# Reading a Nanobody Interface on a VapC Toxin

The target is a type II toxin-antitoxin system VapC family toxin from Ferrovibrio sp.; the sequence shown may be one domain of it.

Target sequence: MLPDFVLDASVAVAWCFGDERNQVLDNLEATLSERTAWVPVHWHGEVLNALYMTERRGRLDPARWPLLLKQLARYPLADDDGLPAMTSRAALDLARQYRLTVYDAAYLELALRRGLPLASLDNALVAAARAAGVETLL

Starting design, a nanobody: QVQLQESGGGLVQPGGSLRLSCAASGSISSILNVGWYRQAPGKQREPVAISTKTGLKLYAEPVKGRFTISRDNAQNKVYLQMNSLKPEDTAVYYCWLKLRGLSYPSWGQGTQVTVSS

Computed backbone of the complex, before any changes:
Amino acid sequence: MLPDFVLDASVAVAWCFGDERNQVLDNLEATLSERTAWVPVHWHGEVLNALYMTERRGRLDPARWPLLLKQLARYPLADDDGLPAMTSRAALDLARQYRLTVYDAAYLELALRRGLPLASLDNALVAAARAAGVETLL
Amino acid sequence: QVQLQESGGGLVQPGGSLRLSCAASGSISSILNVGWYRQAPGKQREPVAISTKTGLKLYAEPVKGRFTISRDNAQNKVYLQMNSLKPEDTAVYYCWLKLRGLSYPSWGQGTQVTVSS
């Protein structure tokens, strides 16, 4: 049985573009039929903002939005239900220790608190996760 | 398989101290993260303290400054030093370990801590 995992926005964004996919990313997406992806509260805005910035740069056809939103809505996500004050303090400590933004540290905090591996294409976050003892899928 | 056994719980007066111990046995691979959770009657299990692989210690706000997590990798033991105990700390305390290559953390059976006059 495959464990759940923490999903960084970078991976979800990559799933939206065929030219950013590879076999590792495709295999991970396929496993979502058997596992749940956990995300911090800000993940949804982060994904939408990244896609919108791609549109602003002329690299995403606006006509694709209905299909992209449908695709994103079908992923089996679990939104983090942790206490905001406790999560914010731990995220700040992690950001300082591993030289991350607080947004990235929230992914690491969630993975540590739930004992889950992390999927991310962000090299700094992956390096921090490995240093902290969070296994990485990518 | 890994087995975890907590000890050191008991009844203590407010302001007192306890030291919880967690012994791991069985097929123990590389220990990545260790932690303590607690569950009070009628409530959900909540995190208390986590130690990362590099030794960064994260604490829940109600216990920060009063509780200290530590580990002895040579003996495969994890500790929770609990000072200035309050009635609100009354709960069953569970240790857990995240081991390399296992799908989920391994959990102990729990030890009762009761803080009352």

Every structure and every binding outcome below is a computed prediction, not a laboratory measurement. Residues are numbered sequentially along each chain shown, not by an antibody scheme.

## CDR2 and CDR3 at the two ends of the target

Q: The first candidate carries the mutation Lys53 to Thr, in the binder's CDR2. In the starting design, the Lys53 side chain hydrogen-bonds to the backbone of the target's Arg130, its backbone pairs with that of the target's Ala132, and the residue rests against Ala132 and Gly133, where a helix gives way to the final loop. Is this binder predicted to be improved by Lys53 to Thr?

A: It appears not; predicted binding worsens by a large margin. The model no longer places the complex with confidence, so there are no new contacts to read. A likely reason is length: threonine is much shorter than lysine and probably cannot reach as far across the target's surface. The starting design remains the best so far.

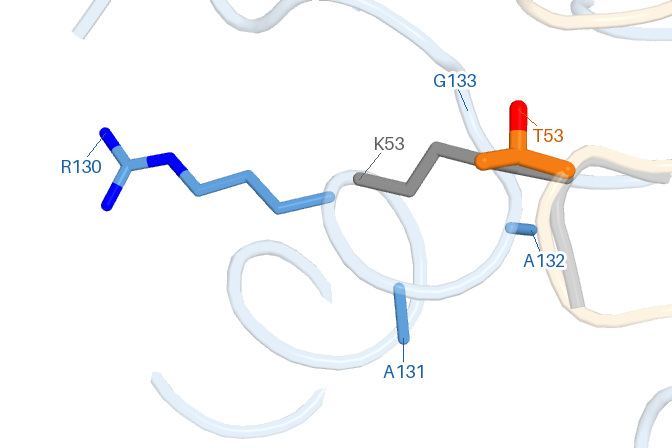
The Lys53 to Thr mutation, laid onto the earlier design's pose, with the old side chain in gray, the new one in orange and the target's Arg130, Ala131, Ala132 and Gly133 in blue. Dashes in these pictures mark polar contacts in a single prediction; only those that persist from model to model count as bonds in the text.

Q: The next candidate changes Ser103 to Gly, in CDR3. Ser103 sits against the target's Pro3, in the loop near the start of the target chain. Is the Ser103 to Gly variant predicted to be a poorer binder of the target than the best design so far?

A: No, it is predicted to be a better binder. Gly103 makes only slight contact with the target's Pro3 and Gly115. Elsewhere, the side chain of the binder's Asn33 now hydrogen-bonds to the backbone of the target's Ala132 instead of Gly133. The gain comes despite less contact at the mutated position, so one inference is that a side chain here crowds the interface. Gly103 is carried forward.

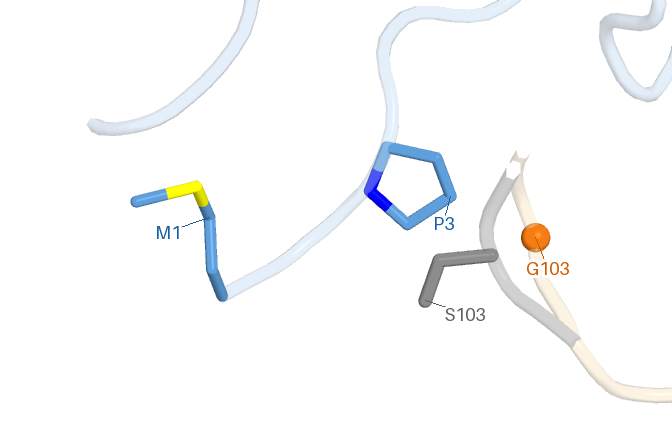
The Ser103 to Gly mutation, with the target's Met1 and Pro3.

Q: Three CDR3 mutations arrive together: Lys98 to Arg, Leu99 to Phe and Gly103 to Val. Lys98 forms a salt bridge with the target's Glu135, Leu99 only grazes that same residue, and Gly103 lies lightly near the target's Pro3 and Gly115. Choose one label for the predicted effect of this combination: beneficial, detrimental or neutral.

A: Detrimental, and strongly so in the prediction. No reliable placement of the binder emerges, so the new side chains cannot be assigned contacts. Arginine keeps the positive charge of lysine, so a lost charge is not the explanation. Larger side chains at Leu99 and Gly103 may fit poorly, but the three changes came together and none can be singled out. The best design so far keeps Lys98, Leu99 and Gly103.

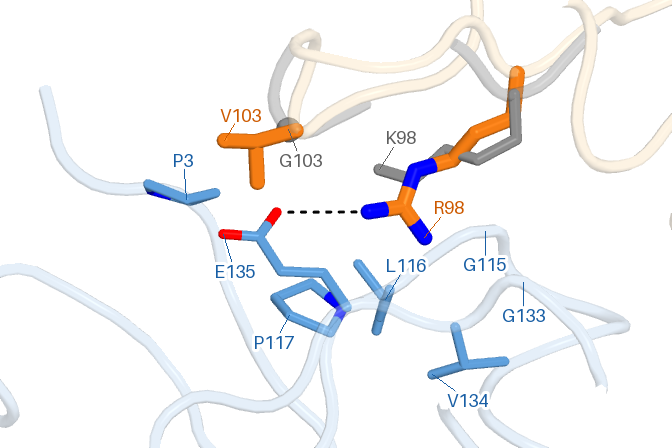
The Lys98 to Arg and Gly103 to Val mutations, with the target's Pro3, Gly115, Leu116, Pro117, Gly133, Val134 and Glu135.

## The middle of CDR2 and the base of CDR3

Q: This candidate changes Leu56 to Pro, in CDR2. Leu56 lies against the target's Leu94 and Gln97, on a helix. What is predicted to happen to binding if we go with Leu56 to Pro?

A: Nothing really; predicted binding is roughly unchanged. Pro56 still covers Leu94 and Gln97 and also meets the target's Asp93. Around it, contacts are traded: Thr54 gains a hydrogen bond to the backbone of Ala131 and the backbone of Gly55 gains one to Tyr98, while Thr52 loses its bond to Tyr98 and Lys53 its bond to the backbone of Arg130. The likely reason for the even result is that proline, like leucine, offers the helix a nonpolar surface. The mutation is not adopted, and Leu56 stays.

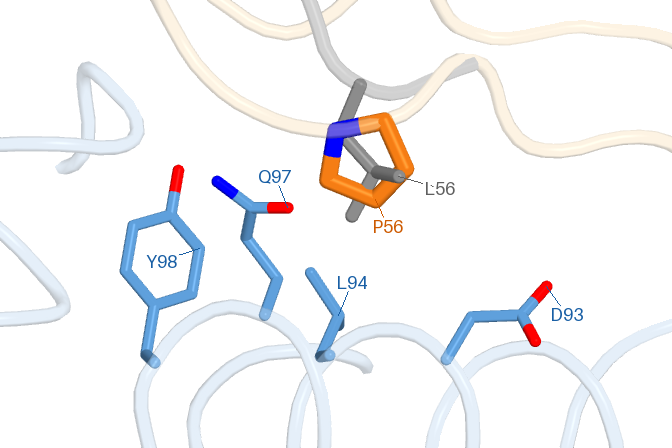
The Leu56 to Pro mutation, with the target's Asp93, Leu94, Gln97 and Tyr98.

Q: Here Leu99 becomes Lys, in CDR3, between the binder's Lys98 and Arg100. Leu99 makes only marginal contact with the target's Glu135. Is this binder predicted to be improved by Leu99 to Lys?

A: It appears not; predicted binding worsens greatly. The modelled complex loses its dependable placement, leaving no contacts to compare. Leu99 does so little at the interface that its contacts do not explain a drop of this size. The best design so far is unchanged.

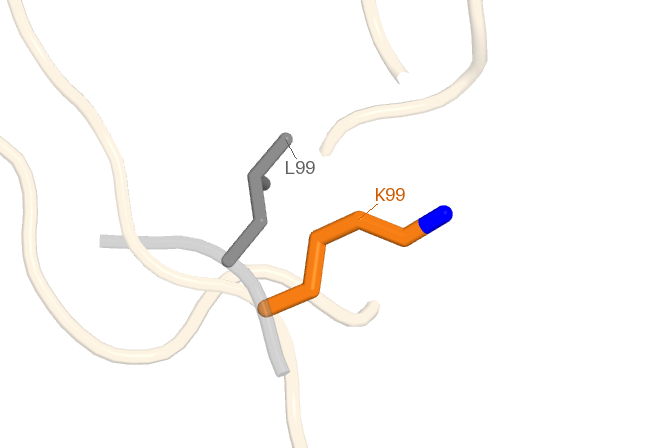
The Leu99 to Lys mutation, with no target residue close enough to be drawn.

Q: This candidate makes the small change Thr52 to Ser, in CDR2. Thr52 hydrogen-bonds to the target's Tyr98 and rests on Leu112 and Ala132. Is the Thr52 to Ser variant predicted to be a poorer binder of the target than the best design so far?

A: Yes, a much poorer binder, by prediction. The binder's position becomes uncertain, so nothing firm can be said about what Ser52 touches. Serine keeps the hydroxyl but lacks threonine's methyl group, so lost nonpolar packing against Leu112 and Ala132 is a plausible reason, though the drop is large for so small a change. Thr52 stays.

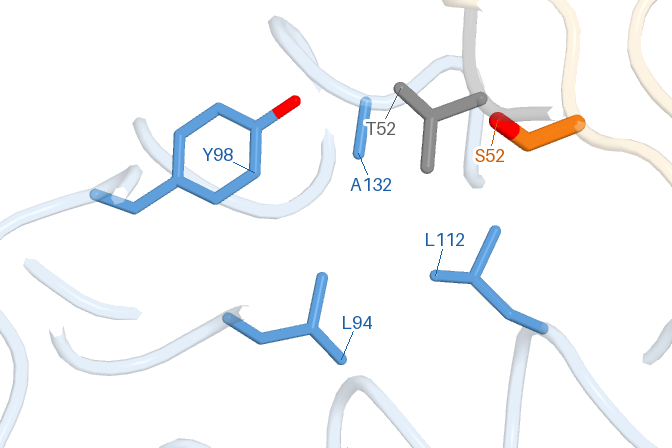
The Thr52 to Ser mutation, with the target's Leu94, Tyr98, Leu112 and Ala132.

Q: Position 56 returns, this time with Leu56 to Gln. As before, Leu56 covers the target's Leu94 and Gln97. Choose one label for its predicted effect: beneficial, detrimental or neutral.

A: Detrimental, by a wide predicted margin. The model cannot settle on a pose, so Gln56 has no contacts to report. Glutamine is about as large as leucine but polar, and it probably suits the nonpolar surface of Leu94 poorly. That also fits the proline result, where a nonpolar residue holds its ground. Leu56 is retained.

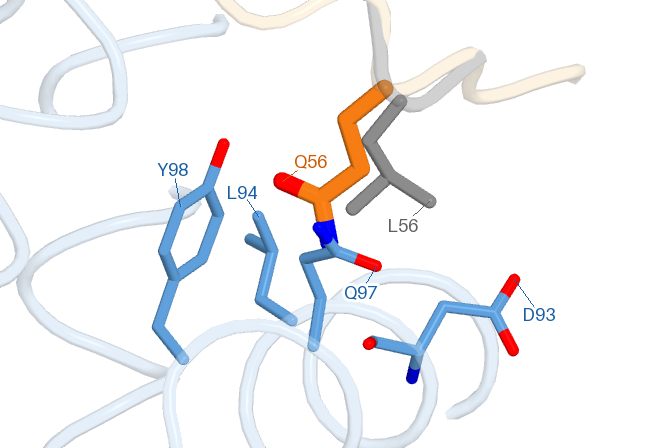
The Leu56 to Gln mutation, laid onto the earlier design's pose, with the target's Asp93, Leu94, Gln97 and Tyr98.

Q: The next mutation is Thr54 to Asp, also in CDR2. The Thr54 side chain hydrogen-bonds to the target's Tyr98. What is predicted to happen to binding if we go with Thr54 to Asp?

A: It improves, according to the prediction. Asp54 keeps a hydrogen bond to Tyr98 and now also lies against Tyr98 and Ala131, while the neighbouring Thr52 loses its own bond to Tyr98. The likely reason is that a negatively charged carboxylate is a strong hydrogen-bonding partner for a tyrosine hydroxyl. Asp54 joins Gly103 in the best design so far.

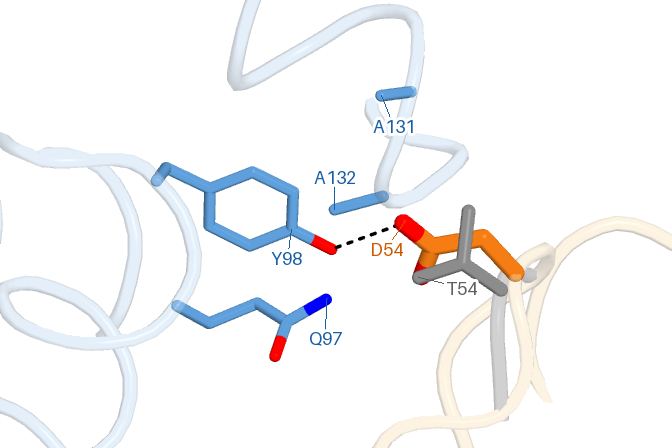
The Thr54 to Asp mutation, with the target's Gln97, Tyr98, Ala131 and Ala132.

## CDR3 beside Glu135 and Pro3, and CDR2 beside the helix

Q: This candidate changes Gly101 to Ser, in CDR3. The backbone of Gly101 hydrogen-bonds to the target's Glu135, the last residue of the target chain. Is this binder predicted to be improved by Gly101 to Ser?

A: It appears not; predicted binding worsens sharply. There is no trustworthy placement from which to read Ser101's contacts. Glycine has no side chain, so adding even a small one may disturb the close backbone approach to Glu135. Gly101 remains in the best design so far.

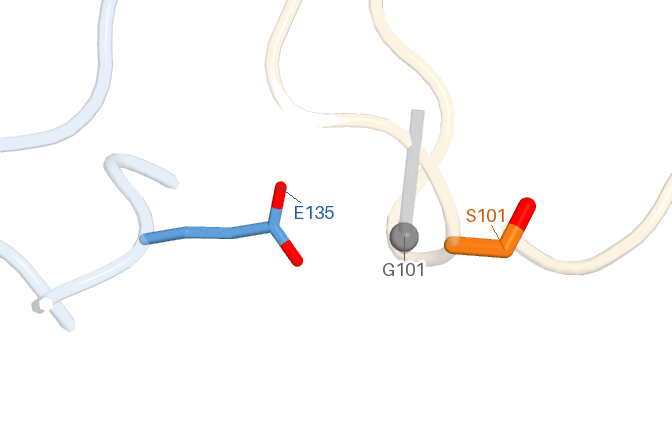
The Gly101 to Ser mutation, laid onto the earlier design's pose, with the target's Glu135.

Q: Leu56 to Gln appears again, now in a binder that carries Asp54 nearby. Leu56 still rests on the target's Leu94 and Gln97. Is the Leu56 to Gln variant predicted to be a poorer binder of the target than the best design so far?

A: Yes, a far poorer binder in the prediction. Once more the complex is not confidently placed. The new Asp54 does not rescue the change, which supports the same inference: a polar amide is a poor match for the nonpolar surface here. Leu56 stays in place.

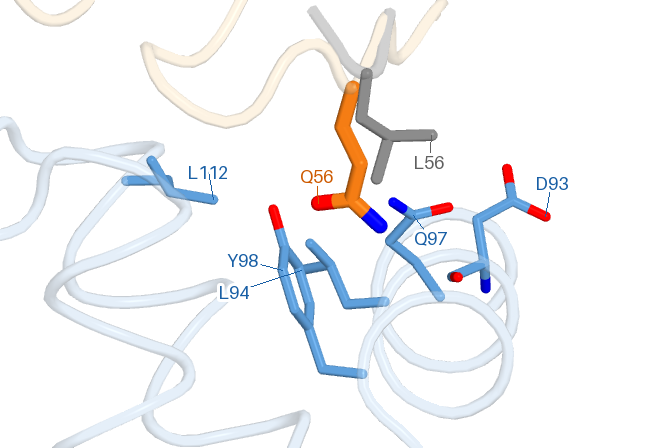
The Leu56 to Gln mutation, laid onto the earlier design's pose, with the target's Asp93, Leu94, Gln97, Tyr98 and Leu112.

Q: Tyr59 to Trp exchanges one aromatic residue for a larger one near the edge of CDR2. Tyr59 has only a glancing contact with the target's Met86. Choose one label for its predicted effect: beneficial, detrimental or neutral.

A: Neutral, as far as the prediction shows. Trp59 has the same glancing contact with Met86. With so little contact before or after, the exchange probably has little to act on. The mutation is not adopted, and Tyr59 stays.

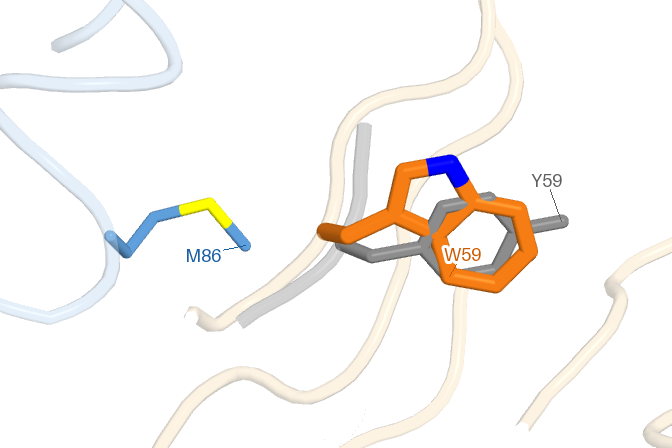
The Tyr59 to Trp mutation, with the target's Met86.

Q: This candidate changes Gly103 to Phe, in CDR3. Gly103 has faint contacts with the target's Pro3, Gly115 and Pro117. What is predicted to happen to binding if we go with Gly103 to Phe?

A: Binding gets weaker in the prediction, plainly though not drastically. Phe103 settles firmly against Pro3, so more contact does not bring a better result. The bulky ring may force an awkward fit in a place that tolerates little. Gly103 is kept.

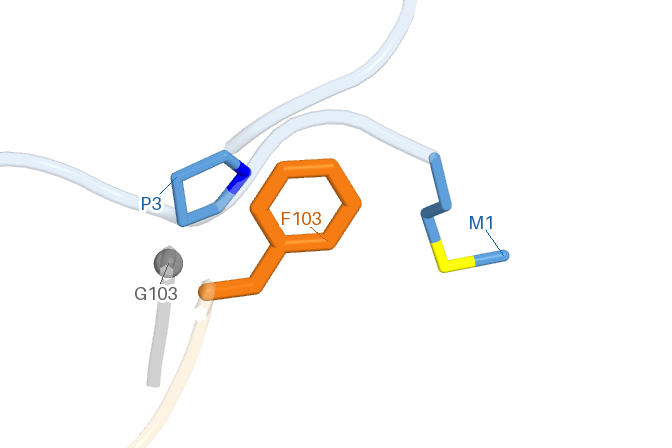
The Gly103 to Phe mutation, with the target's Met1 and Pro3.

## CDR1 and its neighbours

Q: Three mutations come together: Leu32 to Asn in CDR1, Lys53 to Leu in CDR2 and Arg100 to Lys in CDR3. Leu32 rests on the target's Gly133 and Glu135. Lys53 hydrogen-bonds through its side chain to the backbone of Arg130, pairs backbone to backbone with Ala132 and touches Gly133. Arg100 barely reaches Glu135. Is this binder predicted to be improved by the combination?

A: It appears not; predicted binding falls a long way. The model gives no secure pose, so the new contacts are unknown. Losing leucine's nonpolar surface or lysine's charge could each contribute, but this candidate cannot separate them. None of the three is carried forward.

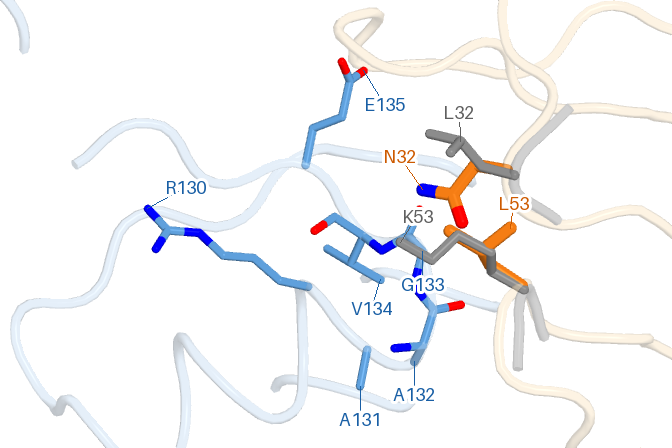
The Leu32 to Asn and Lys53 to Leu mutations, laid onto the earlier design's pose, with the target's Arg130, Ala131, Ala132, Gly133, Val134 and Glu135.

Q: Now Leu32 to Asn stands alone. Leu32, in CDR1, covers the target's Gly133 and Glu135 in the loop that ends the chain. Is the Leu32 to Asn variant predicted to be a poorer binder of the target than the best design so far?

A: Yes, a much poorer one, by prediction. Again the binder cannot be positioned with confidence. Asparagine is polar and gives up leucine's greasy surface, a plausible reason for the loss. This mutation alone is enough for a large predicted drop, so the preceding combination says little about its other two changes. Leu32 stays.

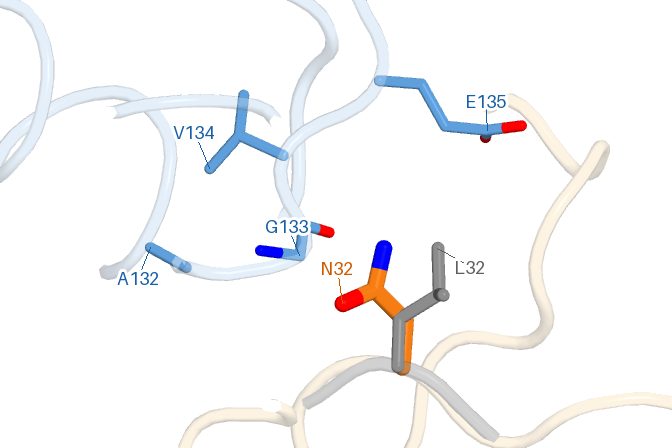
The Leu32 to Asn mutation, laid onto the earlier design's pose, with the target's Ala132, Gly133, Val134 and Glu135.

Q: Gly101 in CDR3 is changed again, this time to Asn. Its backbone hydrogen-bonds to the target's Glu135. Choose one label for the predicted effect of Gly101 to Asn: beneficial, detrimental or neutral.

A: Detrimental, with a large predicted loss. The pose is too uncertain to show what Asn101 would touch. Serine and asparagine differ in size yet share this outcome, which suggests that the position needs the freedom and slimness of glycine. Gly101 is kept.

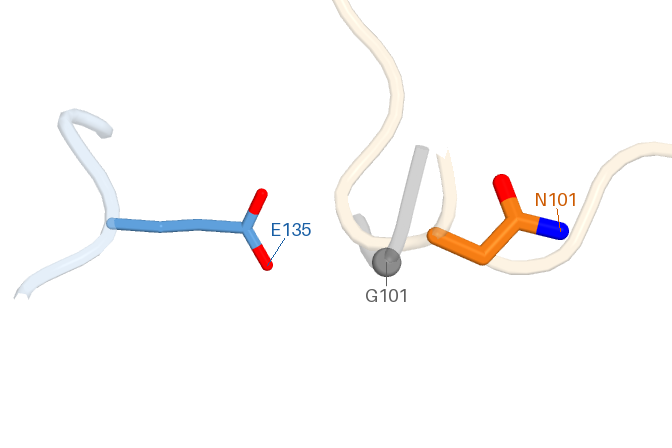
The Gly101 to Asn mutation, laid onto the earlier design's pose, with the target's Glu135.

Q: This candidate puts a charge at position 103 of CDR3, with Gly103 to Glu. Gly103 skims the target's Pro3, Gly115 and Pro117. What is predicted to happen to binding if we go with Gly103 to Glu?

A: Binding gets weaker, by a plain predicted margin. Glu103 lies against Pro3, much as phenylalanine does. One residue is charged and the other aromatic, so their shared bulk is the likelier problem. Gly103 remains.

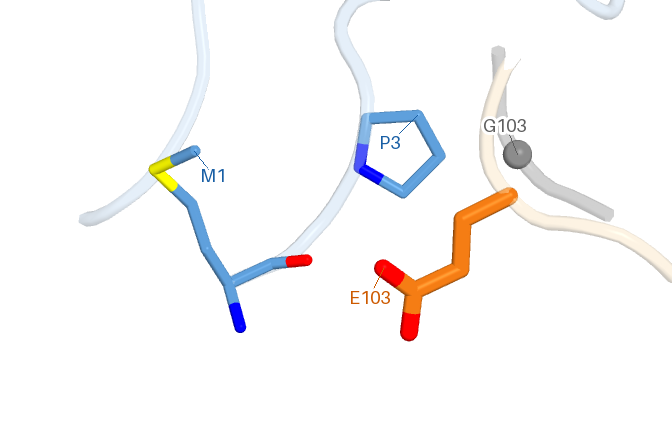
The Gly103 to Glu mutation, with the target's Met1 and Pro3.

Q: Three mutations are combined: Ser30 to Asp in CDR1, Leu56 to Phe in CDR2 and Leu102 to Ala in CDR3. Ser30 has no steady contact with the target, Leu56 covers the target's Leu94 and Gln97, and Leu102 barely meets Glu135. Is this binder predicted to be improved by the combination?

A: It appears so; predicted binding is better. Phe56 covers Leu94 and Gln97 and adds contact with Asp93, Asp30 still has no steady partner, and Ala102 still barely meets Glu135. Elsewhere, Lys98 gains a side-chain hydrogen bond to the backbone of Gly115, while Lys53 loses its bond to the backbone of Arg130. The larger aromatic surface at position 56 may help, but the three changes are not separated, so none earns the credit alone. All three are carried forward.

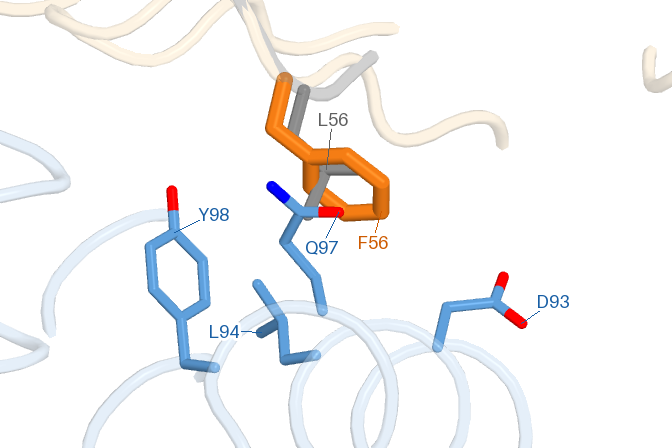
The Leu56 to Phe mutation, with the target's Asp93, Leu94, Gln97 and Tyr98.

That last candidate is the best design overall. It combines Asp30, Asp54, Phe56, Ala102 and Gly103, and is predicted to bind far better than the starting design.

Final design: QVQLQESGGGLVQPGGSLRLSCAASGSISDILNVGWYRQAPGKQREPVAISTKDGFKLYAEPVKGRFTISRDNAQNKVYLQMNSLKPEDTAVYYCWLKLRGAGYPSWGQGTQVTVSS

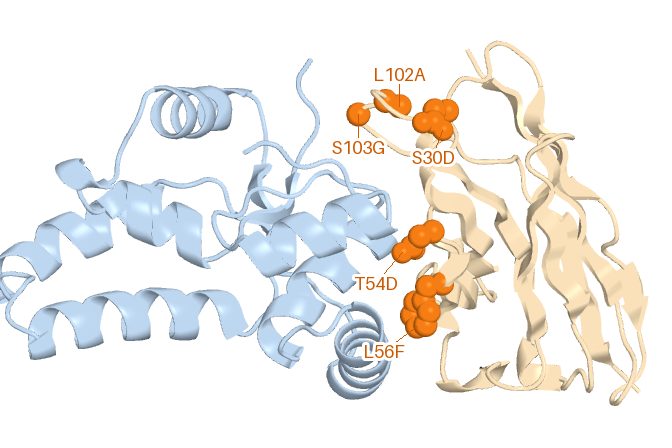
The whole final complex, with the target in pale blue, the binder in pale orange and the side chains that differ from the start as orange spheres.

## What this target wants from a binder

The predictions favor a nonpolar side chain at position 56, facing the target's Leu94 and Gln97. Leucine and proline serve about equally, glutamine fails in both settings, and phenylalanine appears in the best design, though its own share of that gain is unknown. Nearby, position 54 favors aspartate, which bonds to Tyr98, and position 52 favors threonine over serine.

Around the end of the target chain, the predictions favor leucine at position 32, where asparagine is costly. Lysine is favored over threonine at position 53; leucine there is tried only in company, so its own effect is open. Lys98 pairs with Glu135, but arginine is never tested there alone. Leu99 should not become lysine, for reasons the contacts leave unclear.

Two glycines in CDR3 deserve care. Position 101 favors glycine over serine or asparagine, close to Glu135. Position 103, near Pro3, favors glycine over serine, phenylalanine or glutamate; extra contact there does not pay.

Other modelled contacts are never varied, so their importance is only suggested: Glu61 with Arg89, Lys64 with Asp93, Leu58 against Ala90 and Leu94, and Tyr104 with Pro3, Asp4 and Leu116. Overall, the predictions favor nonpolar cover over the Leu94 helix and Gly133, an acid beside Tyr98, a positive charge near Glu135, and slim CDR3 glycines. They advise against polar replacements at positions 32 and 56 and bulk at position 103.